The target was a STAS/SEC14 domain-containing protein from Oceanospirillum.

Target sequence: MIEYLDIGVEKAVAYRISGKISQGEMHDVLKTIAGRIDQFGEVYLYQEVESLGGVEFEAMLEKIKFLIRQGISDIHKVVVITDKQWLHRVVELEDKLLPHTKLCSFIMEEKDQAVSFLADDG

Starting nanobody, numbered sequentially along the chain: DVQLVESGGGVVQPGGSLRLSCVASGYTSSVNSYGWYRQAPGKEREKVAHIRKDGVTNYADSAKGRFTISRDESKNTVYLQMNSLRPEDTAAYYCRALEVEDVTFYWGQGTLVTVSS

The two are predicted to dock like this:
Amino acid sequence: MIEYLDIGVEKAVAYRISGKISQGEMHDVLKTIAGRIDQFGEVYLYQEVESLGGVEFEAMLEKIKFLIRQGISDIHKVVVITDKQWLHRVVELEDKLLPHTKLCSFIMEEKDQAVSFLADDG
Amino acid sequence: DVQLVESGGGVVQPGGSLRLSCVASGYTSSVNSYGWYRQAPGKEREKVAHIRKDGVTNYADSAKGRFTISRDESKNTVYLQMNSLRPEDTAAYYCRALEVEDVTFYWGQGTLVTVSS
């Protein structure tokens, strides 16, 4: 399930993932990202990962990574908020592999720090 | 499918001007916006300018005041007018089209711009 969030950052697409993601939900997120790129010429991503069900999260990660590669510098900052230790390691690895995107992860207690990271225009 | 062909690149001296063209063909009615990007040797590809079908434009800080993106709907052509060129503008320049509904990015092959004395 995907719930869209308002984090007060205009260029951001912000959402929370809980359990299973449908194909329609996945497409809606990707379309929303493309819409921000159309509107502003760039986009930030804010993702809270509360819980996961099924394999669709991994498919969504691969589609976002594909968009990052296709959109080159359009997806400027990506934040993942999770208490899942393995996902922090994935983000750390992917940050090294995607040098034109600032990719960072935070624990659920650090949401304000994650928002500040996106709002910092540096 | 959308096809993009860039032209107008070349060698120019510092302070000079060039106009790049990007001719779009194929199924262009679903394209929402176009952009110009550039990639210097050993650097990341970066946005230069962006134009929506409704004419709203957006520029990178490095391009503001020197470069102008524009569009001729009747020719399916997007332009980048580059003035006051500097050596740091030397790059391959790429045209991009974006379809929001299908989340699709189309790229041209690029045109080379060299600014040197």

Nothing was tested at the bench; every structure and every effect on binding was predicted by a model.

Consider the first step, N32→S with V103→K. Relative to the starting design, our initial baseline, predicted affinity fell sharply. The binder's N32, in CDR1, had only grazed the target's D38, while V103, in CDR3, had rested on the target's helical residues L30, K31 and L67. The variant could not be placed reliably. A lysine would bring positive charge to a largely greasy patch beside K31, a plausible liability, although either mutation could have been responsible.

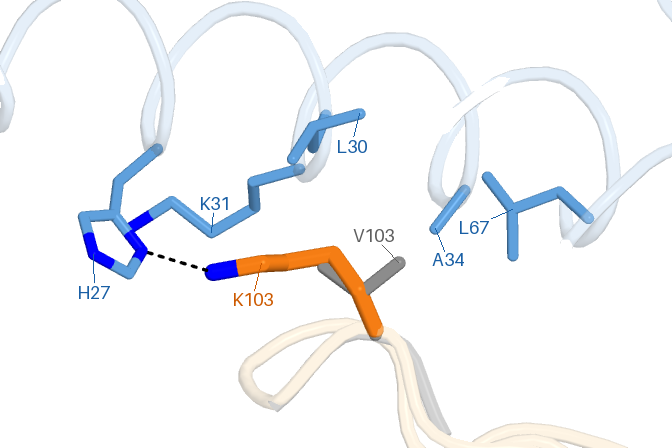
V103→K near target H27, L30, K31, A34 and L67, with the old side chain gray, the new one orange and target residues blue. Only one of the repeated predictions is pictured each time, with dashes for its possible hydrogen bonds; a bond that most other predictions lack is treated as absent in the text.

The takeaway for S33→T with L98→I was that modelled binding deteriorated. Threonine kept the hydrogen bond from CDR1 position 33 to the target's D38. In CDR3, L98 had lain against target I37 and D38, whereas isoleucine hardly reached I37, perhaps because it branches closer to the backbone. The binder's Y37 and H50 also lost their packing against the target.

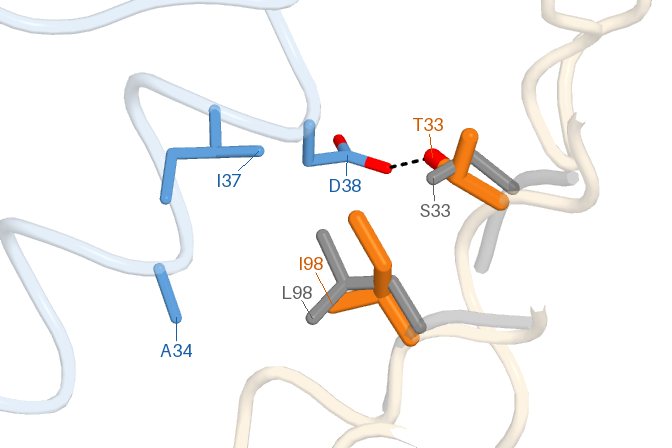
L98→I and S33→T with target A34, I37 and D38.

One would expect the variant carrying N32→Y and R52→K to bind far more weakly than the baseline. The binder's R52, in CDR2, had leaned on the target's D38 and formed a salt bridge with it, and N32 sat at the fringe of the same residue. No dependable complex emerged. Lysine keeps the charge without arginine's broad hydrogen-bonding group, but its effect could not be separated from that of the bulky tyrosine.

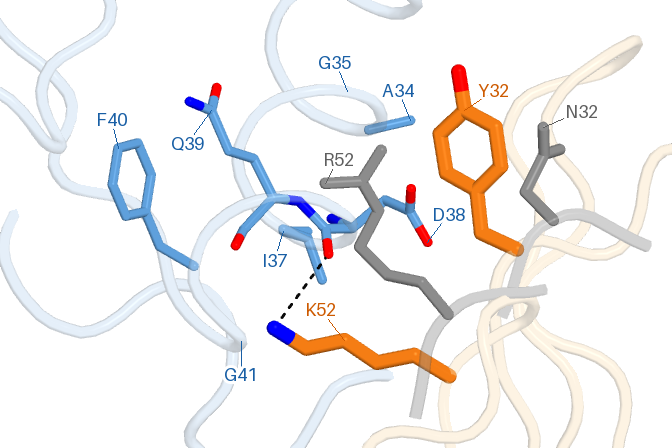
R52→K and N32→Y beside target A34, G35 and I37 through G41.

V100→T with F105→Q was predicted to be strongly unfavorable for binding. Both mutations put polar groups where CDR3 had made nonpolar contacts: V100 against the target's A34, G35 and D38, and F105 against its I37 and L67. The model found no convincing arrangement for the variant, possibly because burying those groups cost more than it returned.

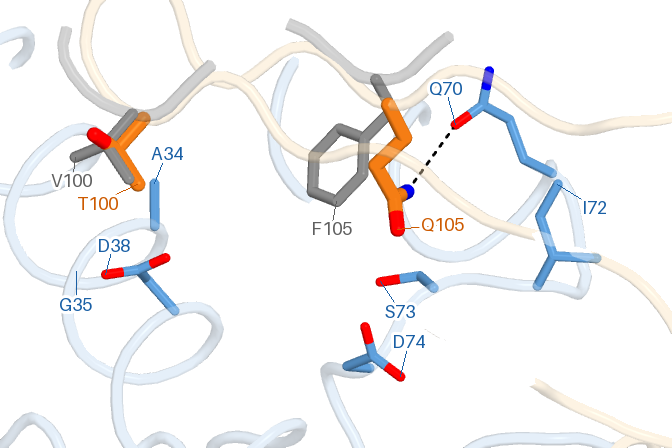
V100→T and F105→Q with target A34, G35, D38, Q70, I72, S73 and D74.

N58→M rendered the binder more potent at binding, by the model's estimate. This CDR2 asparagine had hydrogen-bonded to the backbone of the target's F40, and methionine lay against F40 instead. Elsewhere, the binder's K47 gained a salt bridge to target D74, while R52 lost its bridge to D38. A flexible, nonpolar side chain apparently suited this aromatic neighbor, and M58 entered the baseline.

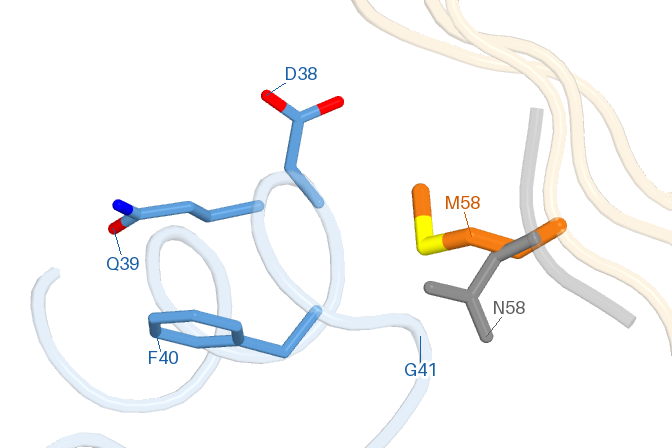
N58→M next to target D38, Q39, F40 and G41.

As for the status of S33→K with L98→H, computed affinity was greatly diminished. The binder gave up the small serine that hydrogen-bonded to target D38 and the leucine that covered I37 and D38, and its position on the target became uncertain. Lysine might seem a natural partner for an aspartate, but complementary charge was not enough in this combination.

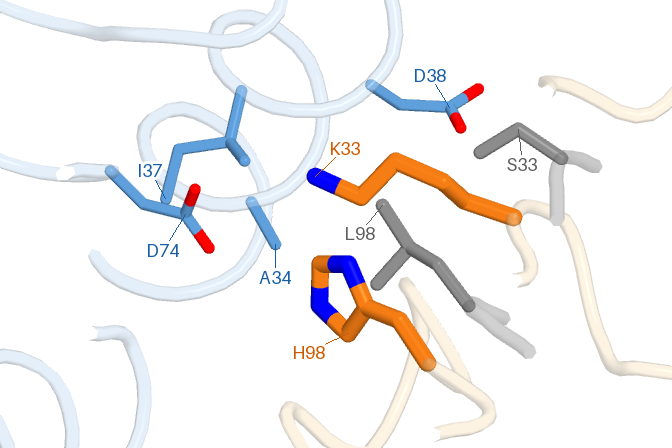
L98→H and S33→K with target A34, I37, D38 and D74.

Consider next V100→L, which lowered predicted affinity relative to the baseline. Leucine touched the same target residues as valine, A34, G35 and D38, but other contacts gave way. The binder's E101 no longer lay against K31, its F105 left I37, and its E44 lost a hydrogen bond to the target's H100. I would infer that the longer side chain displaced CDR3 from a flat stretch of helix.

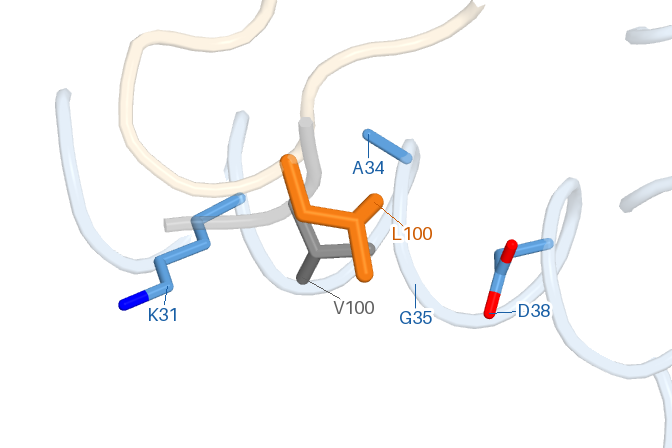
V100→L against target K31, A34, G35 and D38.

For H50→T with F105→Y, the takeaway was that modelled binding held about steady. In CDR2, H50 had contacted the target's D38 and G41, including a hydrogen bond to the D38 backbone, and threonine made no lasting contact. Where F105 had met target I37 and L67, tyrosine met L67, Q70 and G71 and hydrogen-bonded to D74. The binder's framework residues Y37 and R45 settled against target I72. Gains and losses may have cancelled, and neither mutation was kept from this step.

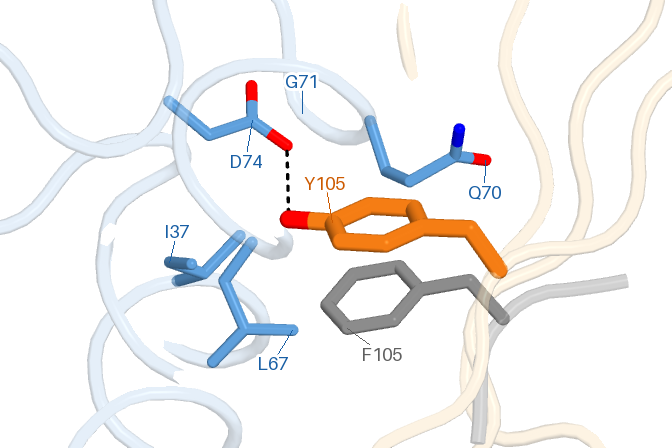
F105→Y among target I37, L67, Q70, G71 and D74.

One would expect H50→T combined with V103→P to give tighter binding than the baseline. T50 again gave up the histidine's contacts, while proline kept valine's hold on target L30 and K31 and added A34. The binder's R45 reached target I72, M58 reached G41 and F105 traded I37 for Q70, although Y37 lost its packing with D74 and K47 its packing with G41. Proline may have stiffened CDR3 in a useful shape, but it was not tested alone. Both mutations were carried forward.

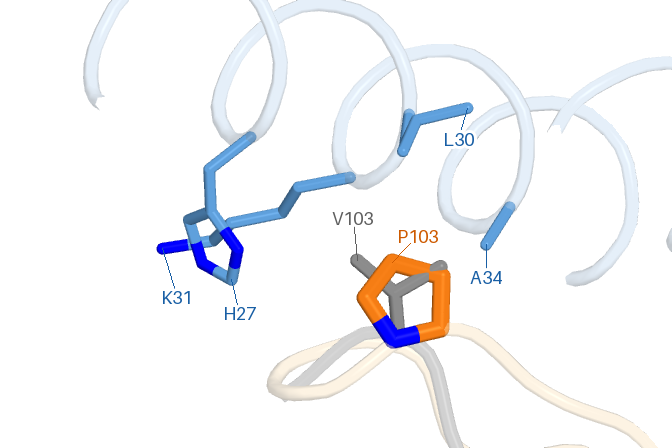
V103→P beside target H27, L30, K31 and A34.

R96→Y with P103→T was highly unfavorable for predicted binding. The binder's R96, in CDR3, had formed a salt bridge with the target's loop residue D74, and tyrosine found no stable partner. Threonine looked well connected, hydrogen-bonding to the backbone of target L30 and K31 and touching L30, A34 and L67. Those contacts evidently did not offset the losses, which included the salt bridge, proline's rigidity and a hydrogen bond from the binder's framework W107 to the backbone of target Q70.

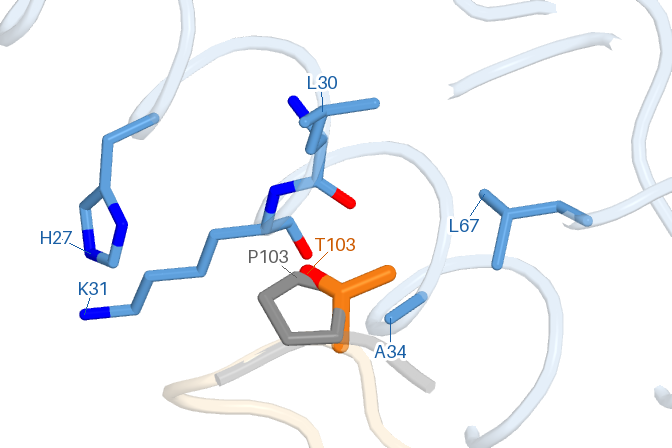
P103→T with target H27, L30, K31, A34 and L67.

L98→H, this time alone, rendered the binder less potent at binding in the model. Histidine retained leucine's contacts with the target's I37 and D38 and even added A34, so the contacts by themselves did not explain the decline. A flat, polar ring may simply have been a poorer match for I37 than leucine's aliphatic tip.

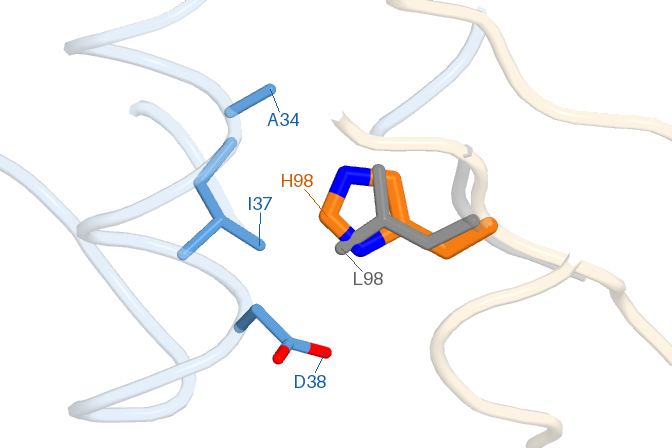
L98→H near target A34, I37 and D38.

With N32→D and F105→D, computed affinity stood far below the baseline's. N32 had skirted the target's D38, and F105 had by then been covering its L67, Q70 and G71. The variant had no trustworthy binding mode. Both mutations brought negative charge toward a face already bearing D38 and D74, and one also removed an aromatic ring, so repulsion and lost packing were both plausible causes.

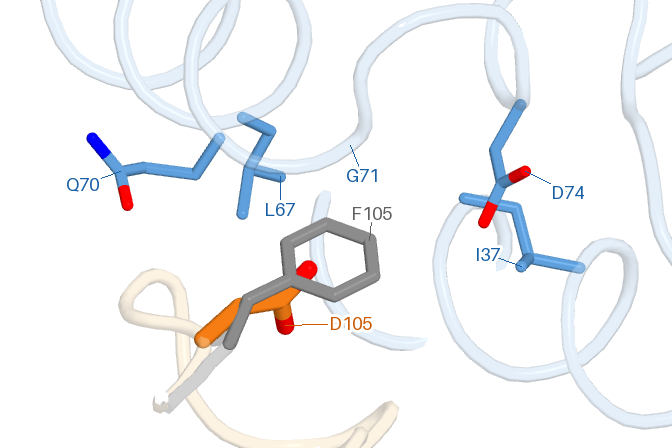
F105→D, with the variant laid onto the earlier design's pose, near target I37, L67, Q70, G71 and D74.

Consider L98→G with E101→D, for which predicted affinity dropped steeply. Glycine removed the side chain that had covered the target's I37 and D38. The binder's E101, also in CDR3, had lain along target K31 and formed a salt bridge with it, while its backbone hydrogen-bonded to H27. The model could not settle on a complex. Glycine may have loosened the loop, and the shorter aspartate may have fallen short of K31.

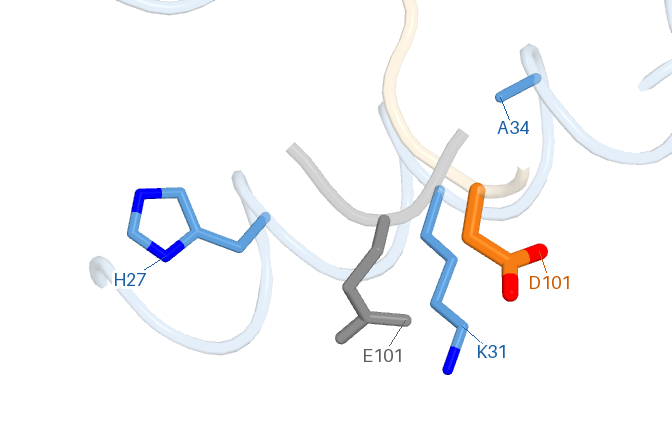
E101→D with target H27, K31 and A34.

The takeaway for N32→Y on its own was that modelled binding deteriorated badly. The binder's asparagine had only brushed target D38, yet with tyrosine there was no credible docked structure, a result that so slight a contact could not explain. Serine and aspartate here had also accompanied large losses, so I suspect that N32 helped to shape the binder's loops. Tyrosine could likewise have accounted for the earlier result with R52→K.

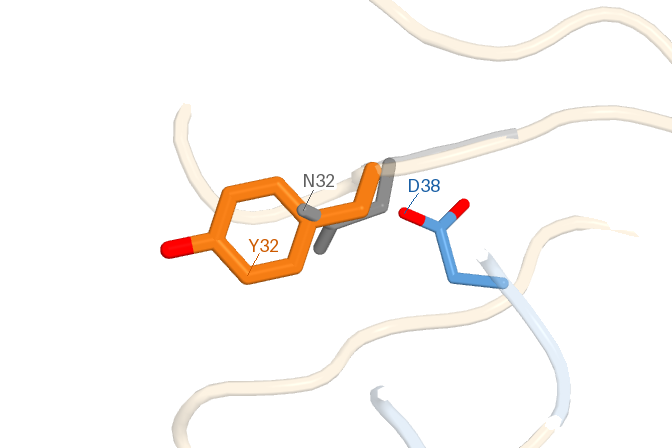
N32→Y beside target D38.

One would expect the variant with P103→L and T104→L to bind much more weakly than the baseline. Of proline's partners on the target, L30, K31 and A34, leucine kept only L30. The neighboring T104 had lightly touched target F66 and L67, and its replacement made no persistent contact. The binder also lost hydrogen bonds from the E101 backbone to H27 and from W107 to Q70. The added bulk, though hydrophobic, seemed to have unseated CDR3.

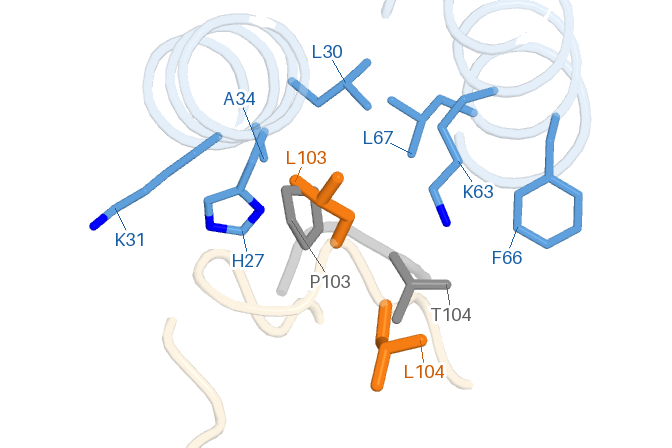
P103→L and T104→L with target H27, L30, K31, A34, K63, F66 and L67.

S33→N with F105→Y was predicted to be favorable for binding. Asparagine preserved serine's hydrogen bond to the target's D38. Tyrosine preserved phenylalanine's contacts with target L67, Q70 and G71, and its hydroxyl allowed a hydrogen bond to D74. That bond was an attractive explanation, but F105→Y had been part of a neutral pair earlier and was never isolated. Both mutations joined the baseline.

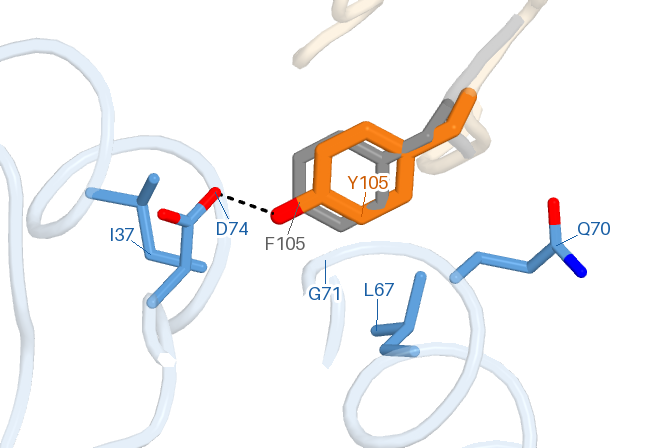
F105→Y with target I37, L67, Q70, G71 and D74.

R96→Y with Y105→F rendered the binder far less potent at binding, according to the model. Together they removed R96's salt bridge and Y105's hydrogen bond to the target's D74, which Y96 scarcely reached. Phenylalanine kept the ring's other contacts and added target I37, but the binder's W107 lost a hydrogen bond to Q70. Since F105 had served in earlier baselines and both R96→Y variants fared badly, losing the arginine was the likelier cause.

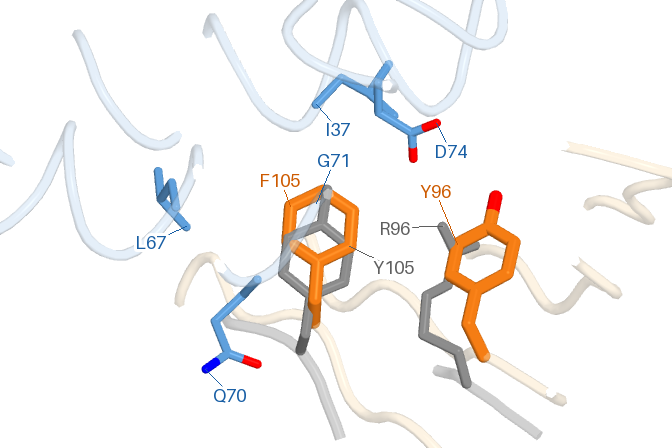
Y105→F and R96→Y near target I37, L67, Q70, G71 and D74.

As for L98→P, predicted affinity was severely diminished. Leucine had covered the target's I37 and D38, and with proline the binder could not be positioned with any assurance. Proline shortens the side chain and constrains the backbone, and either could have disturbed CDR3. No replacement tried at this position had matched leucine.

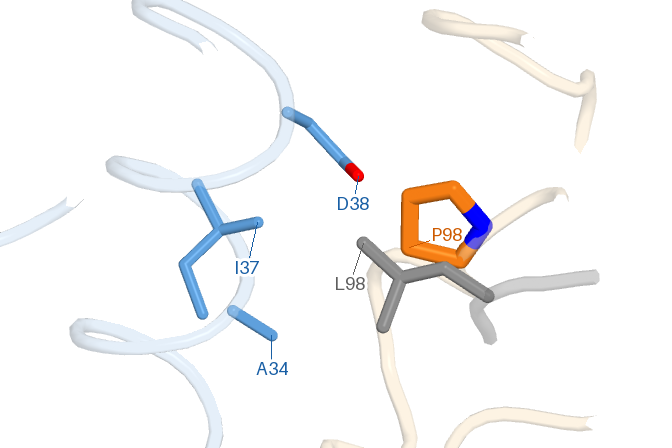
L98→P with target A34, I37 and D38.

The best design overall was therefore the baseline carrying S33→N, H50→T, N58→M, V103→P and F105→Y. It was predicted to bind far better than the start, with a confidently modelled interface.

Final sequence: DVQLVESGGGVVQPGGSLRLSCVASGYTSSVNNYGWYRQAPGKEREKVATIRKDGVTMYADSAKGRFTISRDESKNTVYLQMNSLRPEDTAAYYCRALEVEDPTYYWGQGTLVTVSS

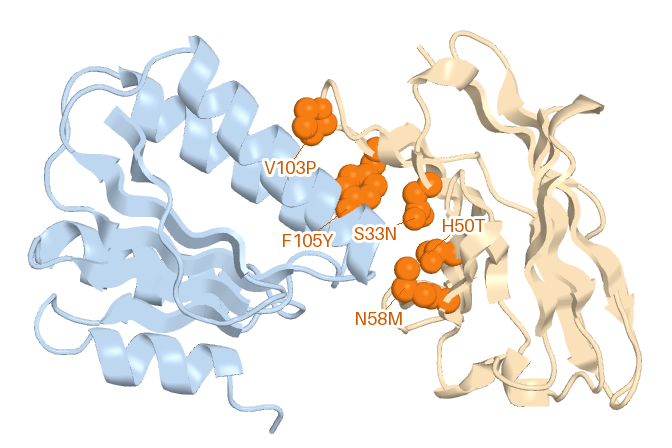
The whole final complex, with the target pale blue, the binder pale orange and side chains that differ from the start as orange spheres.

For this target, the predictions favored a close-fitting, nonpolar CDR3 along the helix running from H27 to F40. That meant leucine at binder position 98 against I37, a compact valine at 100 over A34 and G35, and proline or valine at 103 beside L30 and K31. They also favored an aromatic ring at 105, against target L67, Q70 and G71, and methionine at 58, against F40.

Around that core, the preferred design answered the target's charges. Target D38 took a small hydrogen-bonding residue at binder position 33 and the arginine at 52, D74 took K47, R96 and the Y105 hydroxyl, and K31 took E101. The binder's framework contributed through Y37, R45 and W107 around target Q70 and I72, whereas histidine at 50 was dispensable.

The predictions argued most directly against tyrosine at binder position 32, histidine or proline at 98, and leucine at 100. With less certainty, because the mutations came in pairs, they also argued against other replacements of N32, losing R96, bulky or polar residues at 103, and exchanging the ring at 105 for a polar or acidic side chain.